Mutating a nanobody against proteasome assembly chaperone 3

The nanobody covers a face of proteasome assembly chaperone 3 built mostly from beta strands, where leucines and valines lie among polar and charged residues and neighbouring loops.

Target sequence: MESKPLVISKQKTEVVCGVPTQVVCTAFSSHILVVVTQFGKMGTLVSLEPCNVANDISKPVLTTKVLLGQDEPLIHVFAKNLVAFVSQEAGNRAVLLAMAVKDKSMEGLKALKEVIRVCQVW

Starting nanobody: DVQLVESGGGLVQAGGSLRLSCAASGFTSDDILDYWGRQAPGKGREWVSFITVSGSYTAYASSVKGRFTISRDNAKNTLYLQMNNLKPEDTALYYCAKVGSSRGRFTVSWGQGTQVTVSS

Co-folded model of the target and the binder:
Amino acid sequence: MESKPLVISKQKTEVVCGVPTQVVCTAFSSHILVVVTQFGKMGTLVSLEPCNVANDISKPVLTTKVLLGQDEPLIHVFAKNLVAFVSQEAGNRAVLLAMAVKDKSMEGLKALKEVIRVCQVW
Amino acid sequence: DVQLVESGGGLVQAGGSLRLSCAASGFTSDDILDYWGRQAPGKGREWVSFITVSGSYTAYASSVKGRFTISRDNAKNTLYLQMNNLKPEDTALYYCAKVGSSRGRFTVSWGQGTQVTVSS
Repeated sequence: MESKPLVISKQKTEVVCGVPTQVVCTAFSSHILVVVTQFGKMGTLVSLEPCNVANDISKPVLTTKVLLGQDEPLIHVFAKNLVAFVSQEAGNRAVLLAMAVKDKSMEGLKALKEVIRVCQVW
Repeated sequence: DVQLVESGGGLVQAGGSLRLSCAASGFTSDDILDYWGRQAPGKGREWVSFITVSGSYTAYASSVKGRFTISRDNAKNTLYLQMNNLKPEDTALYYCAKVGSSRGRFTVSWGQGTQVTVSS
């Protein structure tokens, strides 16, 4: 019955650059789910997955794909910068990111990464 | 491949309730989470709710929190959305999706959607 602590989750609400922000991190055996919401919105679903370059299989490239929501280049850059460290620290587990973040500045990014670290489940 | 079929939509008066169902078949990957999304006319796609495969974690958009409840019946491979106290702004095409994983790659399967129309 209780043979599956398959889902370990932490959450934190923090003001990030003046905006109330909720972060939830959930660990699965093969992947990490990260949720970052502002203004109570659920914006974009982005996958971040390790992918081997044909001639360098020891150094996987992290590839992003927008699964739901508006797909624009800034989303990919921001998502990689926001959660690549999660994948790297979690043994190259793929990360599924659900985010609604308006301020994609460097200051906002750094603050969000700190909140994600408070919610570390890997 | 996974096939998803939504049902339970329709026309309902404001303040009313509907229960949406999403039947899944043909699984070939490890399930991660299921979710409901919606798209209102002239608006972008919006997350409504998601639930992890174990049922231990759920999340809701603030616009529906306290009114909508997501659940799963693993024996029937069916995802549900109980919608209470419906408002005209809840009018949308509601679709379910299933996120799975195989060999470290995410897969997403979507249903075709079921229309919910809330009259004032």

All structures and binding outcomes here are predictions, untested by experiment. Residues are numbered sequentially along each chain, not by an antibody scheme. Each design mutates the template, meaning the best nanobody so far.

1. Q: What happens on mutating serine 54 to alanine in CDR2 and serine 101 to tyrosine in CDR3? A: Predicted binding is greatly improved. Both serines only graze the target, whereas Ala54 rests against target Val7 and Phe28, and Tyr101 against target His31 and Ala94. Burying more nonpolar surface probably helps, though neither mutation can be credited alone. This design becomes the template.

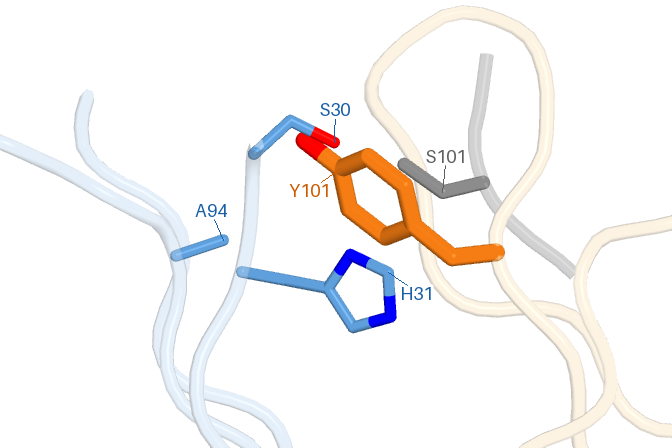
Serine 101 to tyrosine, with the old side chain gray, the new one orange, and target Ser30, His31 and Ala94 blue. Only one of the repeated predictions is pictured each time, with dashes for its possible hydrogen bonds; the discussion ignores those that don't recur across predictions.

2. Q: How do isoleucine 32 to serine in CDR1 and tyrosine 57 to asparagine in CDR2 fare? A: They are expected to hurt badly. Ile32 nestles among target Phe28, His31, Leu33 and Leu96, while serine just brushes Phe28. Tyr57 covers target Gln22, Val24 and Val35 and hydrogen-bonds to Thr37. Asparagine bonds to target Ser9 instead, apparently a poor return for the lost packing.

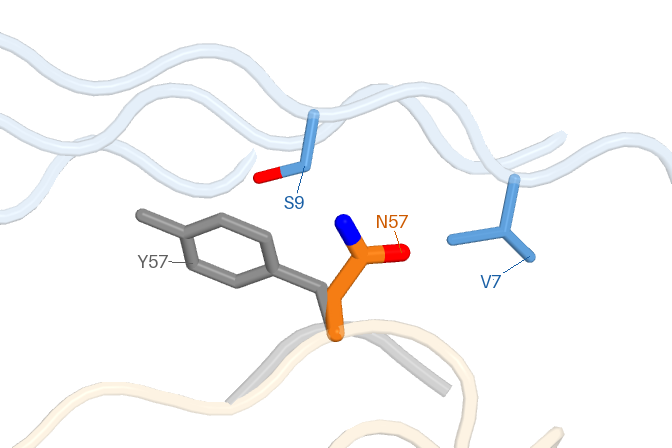
Tyrosine 57 to asparagine near target Val7 and Ser9, with the old binder overlaid on the new pose.

3. Q: What follows from arginine 105 to leucine and valine 108 to tyrosine, both in CDR3? A: The design is a much poorer predicted binder. Uncharged leucine cannot keep the arginine's salt bridge to target Glu49. Tyrosine, despite its size, hardly meets target Leu67, where valine sits snugly.

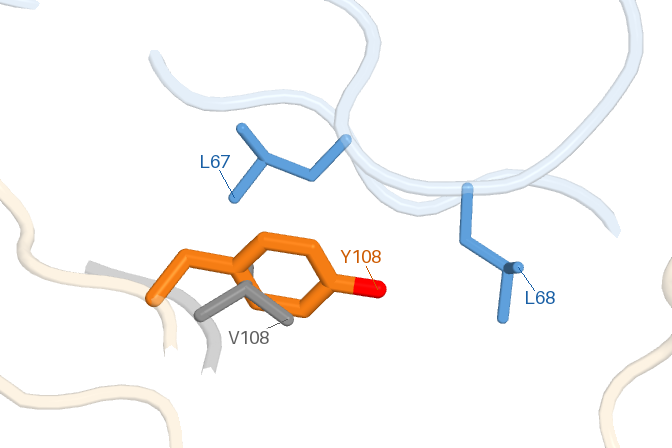
Valine 108 to tyrosine beside target Leu67 and Leu68.

4. Q: What is the effect of alanine 54 to serine with tyrosine 101 to leucine? A: Binding is far less likely, by the model. No reliable pose emerges, so the new contacts are unknown. The mutations remove the alanine at target Val7 and Phe28 and the ring at target His31 and Ala94, and either loss could matter.

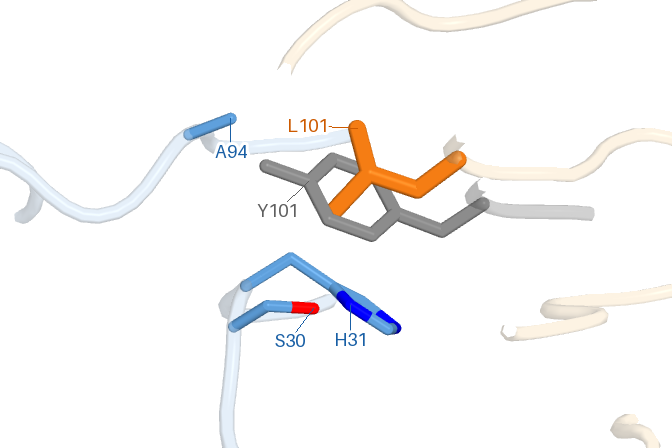
Tyrosine 101 to leucine near target Ser30, His31 and Ala94.

5. Q: How does the template respond to leucine 33 to tyrosine in CDR1 and phenylalanine 106 to asparagine in CDR3? A: Predicted binding is sharply reduced, and the nanobody cannot be placed with confidence. Binder Leu33 only skims target Leu45, but Phe106 lies among target His31, Ser47, Glu49, Ala94, Val95 and Leu96, its backbone hydrogen-bonded to Glu49. A small amide probably cannot fill that site.

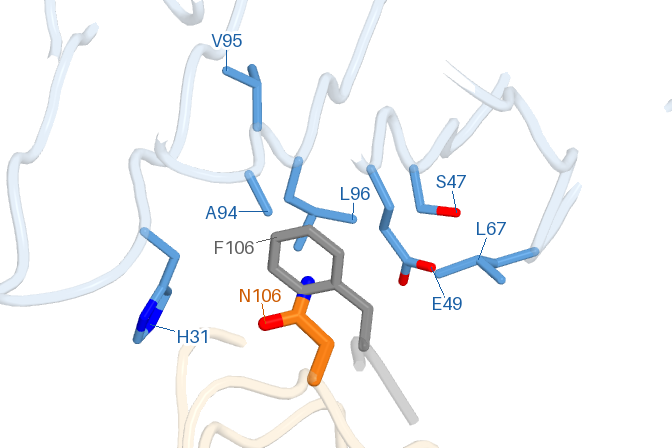
Phenylalanine 106 to asparagine, overlaid on the earlier pose, near target His31, Glu49 and Leu96.

6. Q: What do phenylalanine 50 to glycine and tyrosine 57 to phenylalanine do in CDR2? A: They are predicted to be deleterious. Glycine gives up most of Phe50's contact with target Met42. Phe57 still covers target Gln22, Val24 and Val35 and also meets Thr37 and Met42, but has no hydroxyl to bond with Thr37.

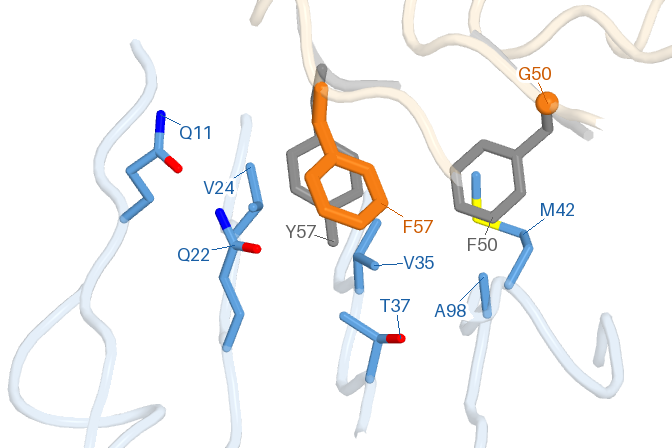
Tyrosine 57 to phenylalanine and phenylalanine 50 to glycine, with target Val24, Val35, Thr37 and Met42.

7. Q: What comes of isoleucine 32 to alanine and phenylalanine 106 to aspartate? A: The pair is expected to hurt severely, and no dependable pose results. Both original side chains lean on target His31 and Leu96. Alanine is probably too short, and aspartate would bring a negative charge into a partly nonpolar site beside target Glu49.

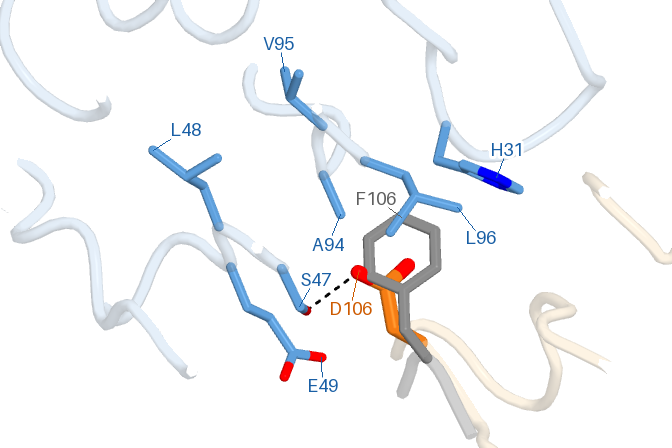
Phenylalanine 106 to aspartate among target His31, Ser47, Glu49 and Leu96.

8. Q: How do tyrosine 35 to glutamine in CDR1 and tyrosine 57 to threonine compare with the template? A: They make a poorer predicted binder. Gln35 scarcely reaches target Leu68, on which the tyrosine rests. Thr57 loses the hydrogen bond to target Thr37 and only grazes Gln22 and Val24, suggesting it is too small to span these strands.

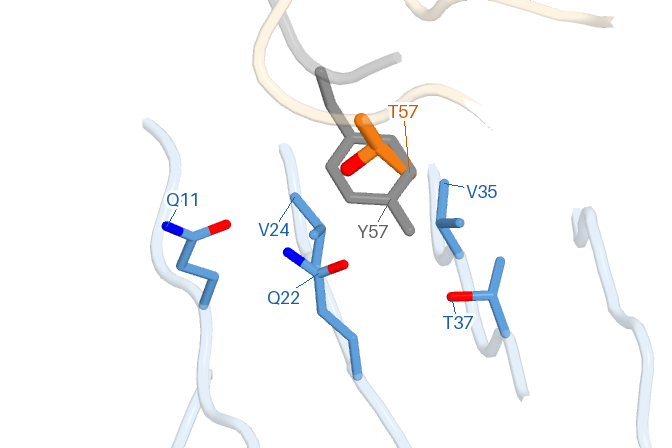
Tyrosine 57 to threonine over target Gln22, Val24, Val35 and Thr37.

9. Q: What results from valine 99 to leucine and arginine 105 to lysine in CDR3? A: Predicted binding is greatly reduced. In the template, Val99 meets target Leu45 and Leu96, and Arg105 pairs with target Glu49. Both mutations conserve chemical character, so shape may matter, but with no trustworthy pose the contacts cannot explain the result.

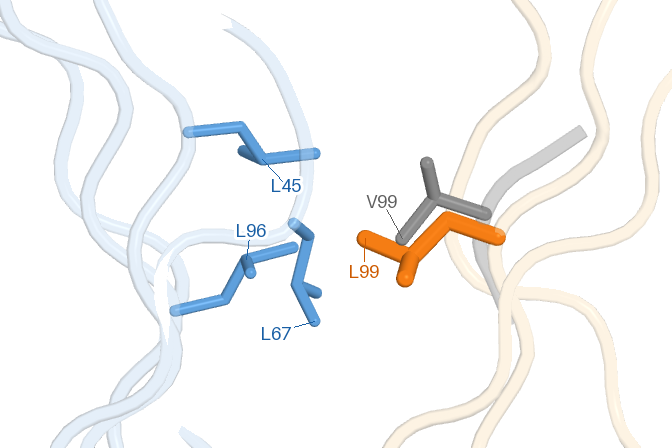
Valine 99 to leucine near target Leu45, Leu67 and Leu96.

10. Q: What if arginine 105 to lysine accompanies phenylalanine 50 to leucine? A: By the model, this design is much less likely to bind. Lysine keeps the charge yet loses the salt bridge to target Glu49, perhaps lacking arginine's reach. Leu50 leaves target Met42 and merely brushes Ala98, while binder Tyr57 loses its bond to target Thr37.

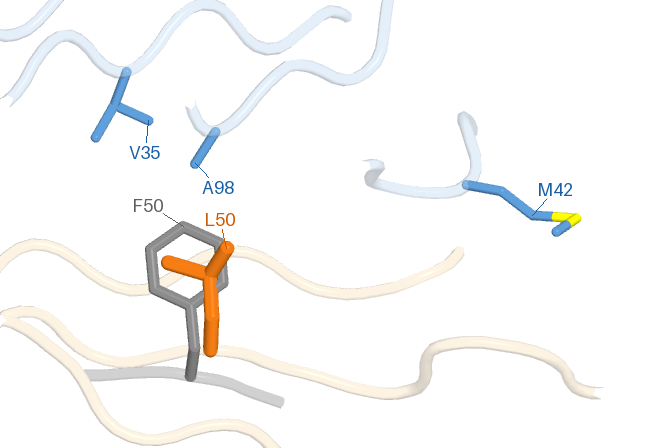
Phenylalanine 50 to leucine beside target Val35, Met42 and Ala98.

11. Q: How do valine 99 to tyrosine and phenylalanine 106 to tyrosine fare? A: They are predicted to be strongly deleterious, leaving the pose uncertain. Both original residues touch target Leu96. A ring at 99 may crowd that area, and a hydroxyl at 106 may be costly to bury.

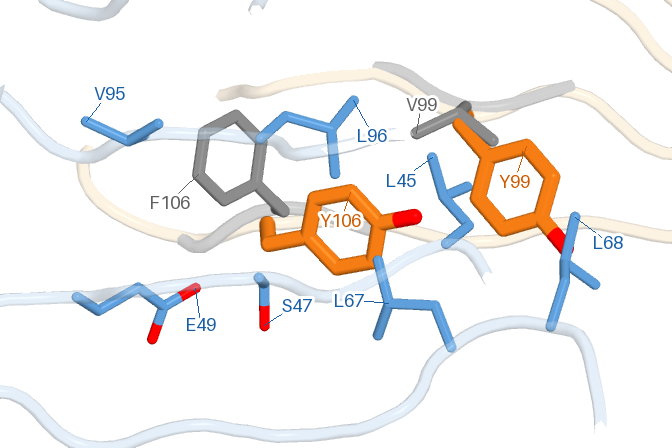
Phenylalanine 106 to tyrosine and valine 99 to tyrosine, overlaid on the earlier pose, near target Leu45, Glu49 and Leu96.

12. Q: What happens with leucine 33 to proline and phenylalanine 50 to tyrosine? A: The result is a far poorer predicted binder. Tyr50 keeps target Met42 and adds target Leu33 and Val35, while Pro33 makes only glancing contact. However, the pose shifts, and binder Ile32 leaves target Phe28, Leu33 and Leu96. Proline's constrained backbone may distort CDR1.

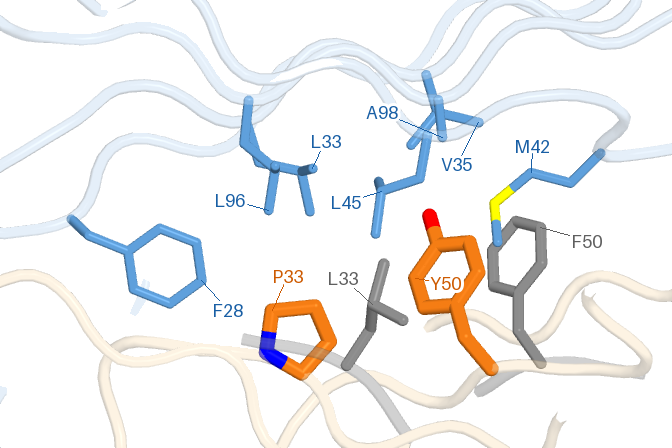
Phenylalanine 50 to tyrosine and leucine 33 to proline, with target Phe28, Leu33, Val35 and Met42.

13. Q: What is the effect of isoleucine 32 to threonine and tyrosine 35 to threonine? A: Predicted binding is about unchanged, and the template stays. Threonine, beta-branched like isoleucine, keeps position 32's packing and adds a hydrogen bond to target His31. Thr35 loses contact with target Leu68, so either that contact is dispensable or the new bond offsets its loss.

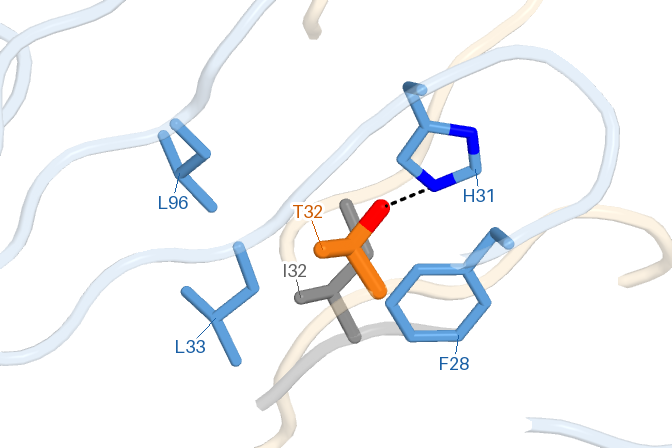
Isoleucine 32 to threonine among target Phe28, His31, Leu33 and Leu96.

14. Q: What follows from aspartate 30 to glycine in CDR1 and tyrosine 101 to proline? A: They are expected to hurt greatly. Glycine drops a faint contact with target His31. Pro101 keeps target His31 but loses Ala94. Both mutations may also alter loop conformation, which could explain more than these modest contact losses do.

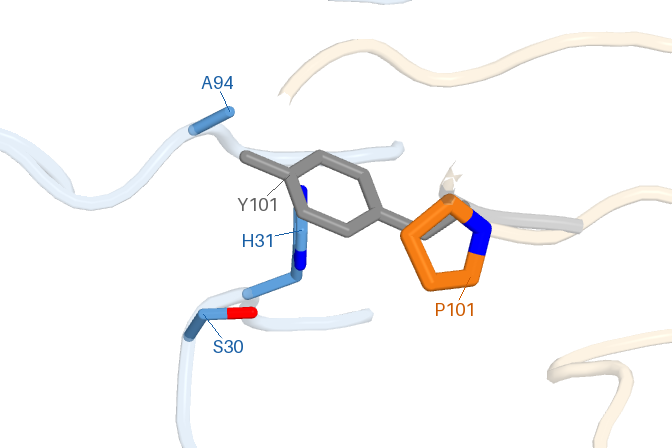
Tyrosine 101 to proline near target Ser30, His31 and Ala94.

15. Q: How does the template respond to leucine 33 to threonine and tyrosine 101 to arginine? A: Predicted binding is steeply reduced. Binder position 33 remains marginal, and Arg101 trades packing at target His31 and Ala94 for a salt bridge to Glu49. Binder Ile32 and Thr52 also leave target Leu33. The new charge pair seemingly cannot repay these losses.

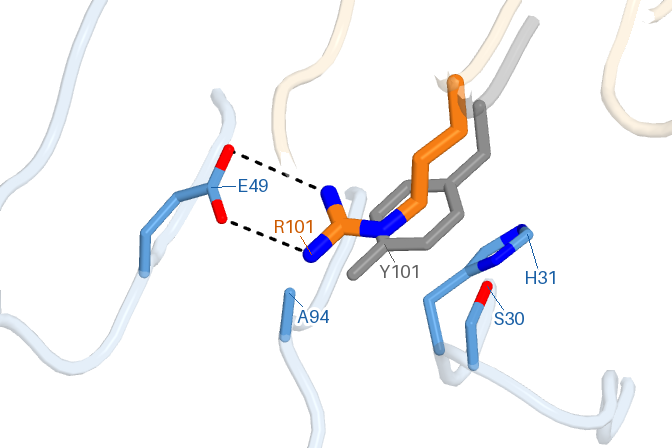
Tyrosine 101 to arginine with target His31, Glu49 and Ala94.

16. Q: What comes of tyrosine 57 to histidine and phenylalanine 106 to tyrosine? A: The model finds binding far less likely and settles on no convincing pose. Histidine may cover target Val24 and Val35 less well, and the site around target Leu96 may again resist a hydroxyl, though neither mutation is tested alone.

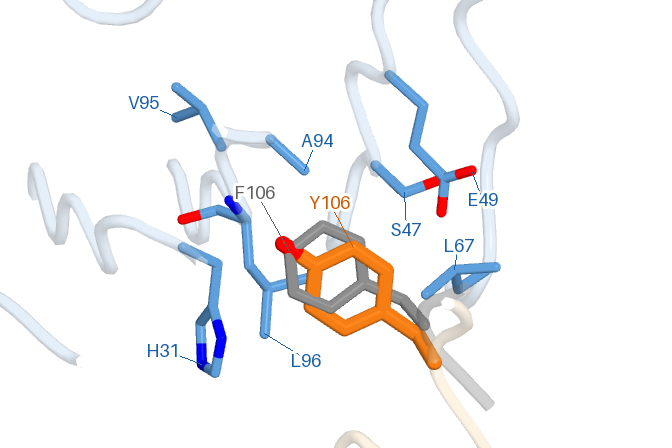
Phenylalanine 106 to tyrosine among target Ser47, Glu49, Val95 and Leu96.

17. Q: What do tyrosine 57 to phenylalanine and tyrosine 101 to valine do? A: They are predicted to be deleterious. Phe57 preserves the ring's packing but forfeits the hydrogen bond to target Thr37. The shorter Val101 reaches target His31 but not Ala94. Either loss could account for the decline.

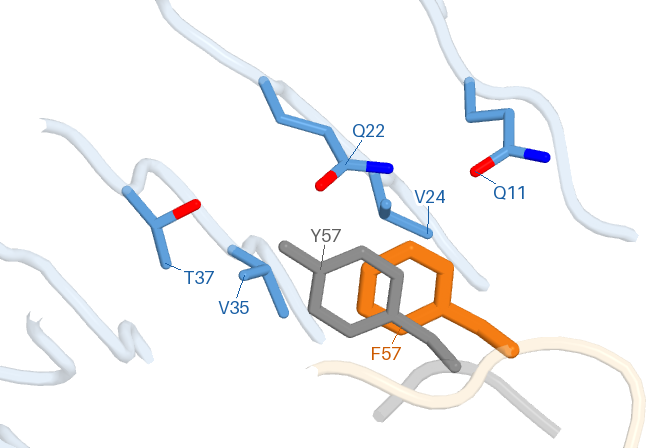
Tyrosine 57 to phenylalanine over target Gln22, Val24, Val35 and Thr37.

18. Q: How do glycine 55 to asparagine in CDR2 and tyrosine 101 to phenylalanine fare? A: Predicted binding is improved, and this design becomes the template. Gly55 has no lasting contact, whereas Asn55 hydrogen-bonds to target Ser9. Phe101 keeps target His31 and Ala94 and adds Ser30, suggesting that the ring matters more than the hydroxyl. Binder Ile32 loses target Phe28, and the net gain cannot be assigned to one mutation.

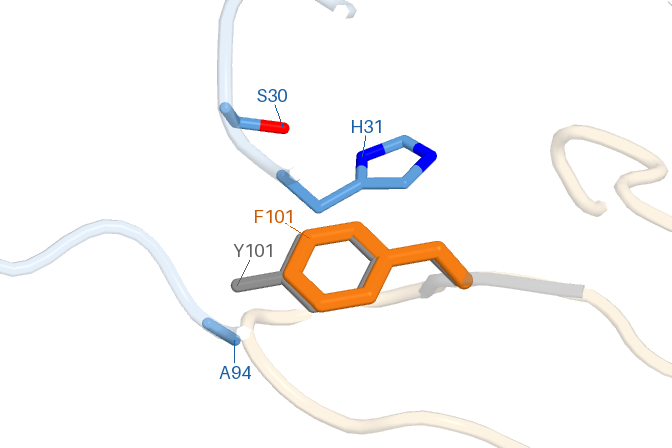
Tyrosine 101 to phenylalanine beside target Ser30, His31 and Ala94.

Design 18 is the best overall, carrying serine 54 to alanine, glycine 55 to asparagine and serine 101 to phenylalanine. It is a far better predicted binder than the start, with an interface modelled at moderate confidence.

Final nanobody: DVQLVESGGGLVQAGGSLRLSCAASGFTSDDILDYWGRQAPGKGREWVSFITVANSYTAYASSVKGRFTISRDNAKNTLYLQMNNLKPEDTALYYCAKVGFSRGRFTVSWGQGTQVTVSS

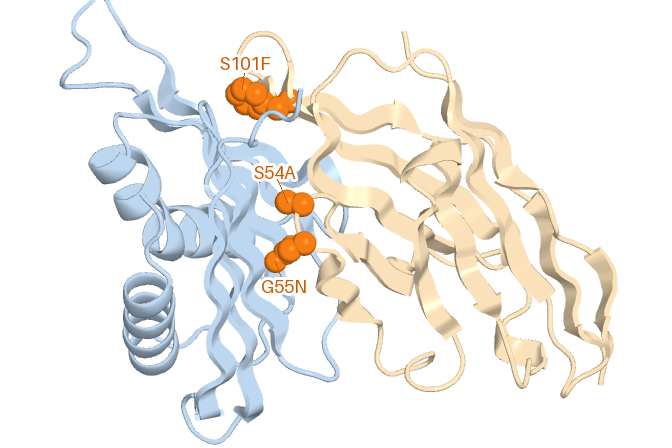
The final complex, with the target pale blue, the binder pale orange and side chains that differ from the start as orange spheres.

Because the mutations come in pairs, preferences at single positions are inferences. In CDR3, the predictions favor phenylalanine at 106 between target His31, Glu49 and Leu96, an aromatic ring at 101 against target His31 and Ala94, arginine at 105 for target Glu49, and compact valines at 99 and 108 against the target's leucines. In CDR2 they favor phenylalanine at 50, alanine at 54, asparagine at 55 for target Ser9, and tyrosine at 57, whose ring covers target valines while it bonds to Thr37. In CDR1, position 32 appears to suit a beta-branched isoleucine or threonine.

The predictions disfavor shrinking the aromatic side chains at 50, 57, 101 and 106, adding polarity at 106, enlarging the valines, and placing proline at 33 or 101. New polar contacts appear in favored or neutral designs when they supplement nonpolar packing, and in disfavored ones when they replace it.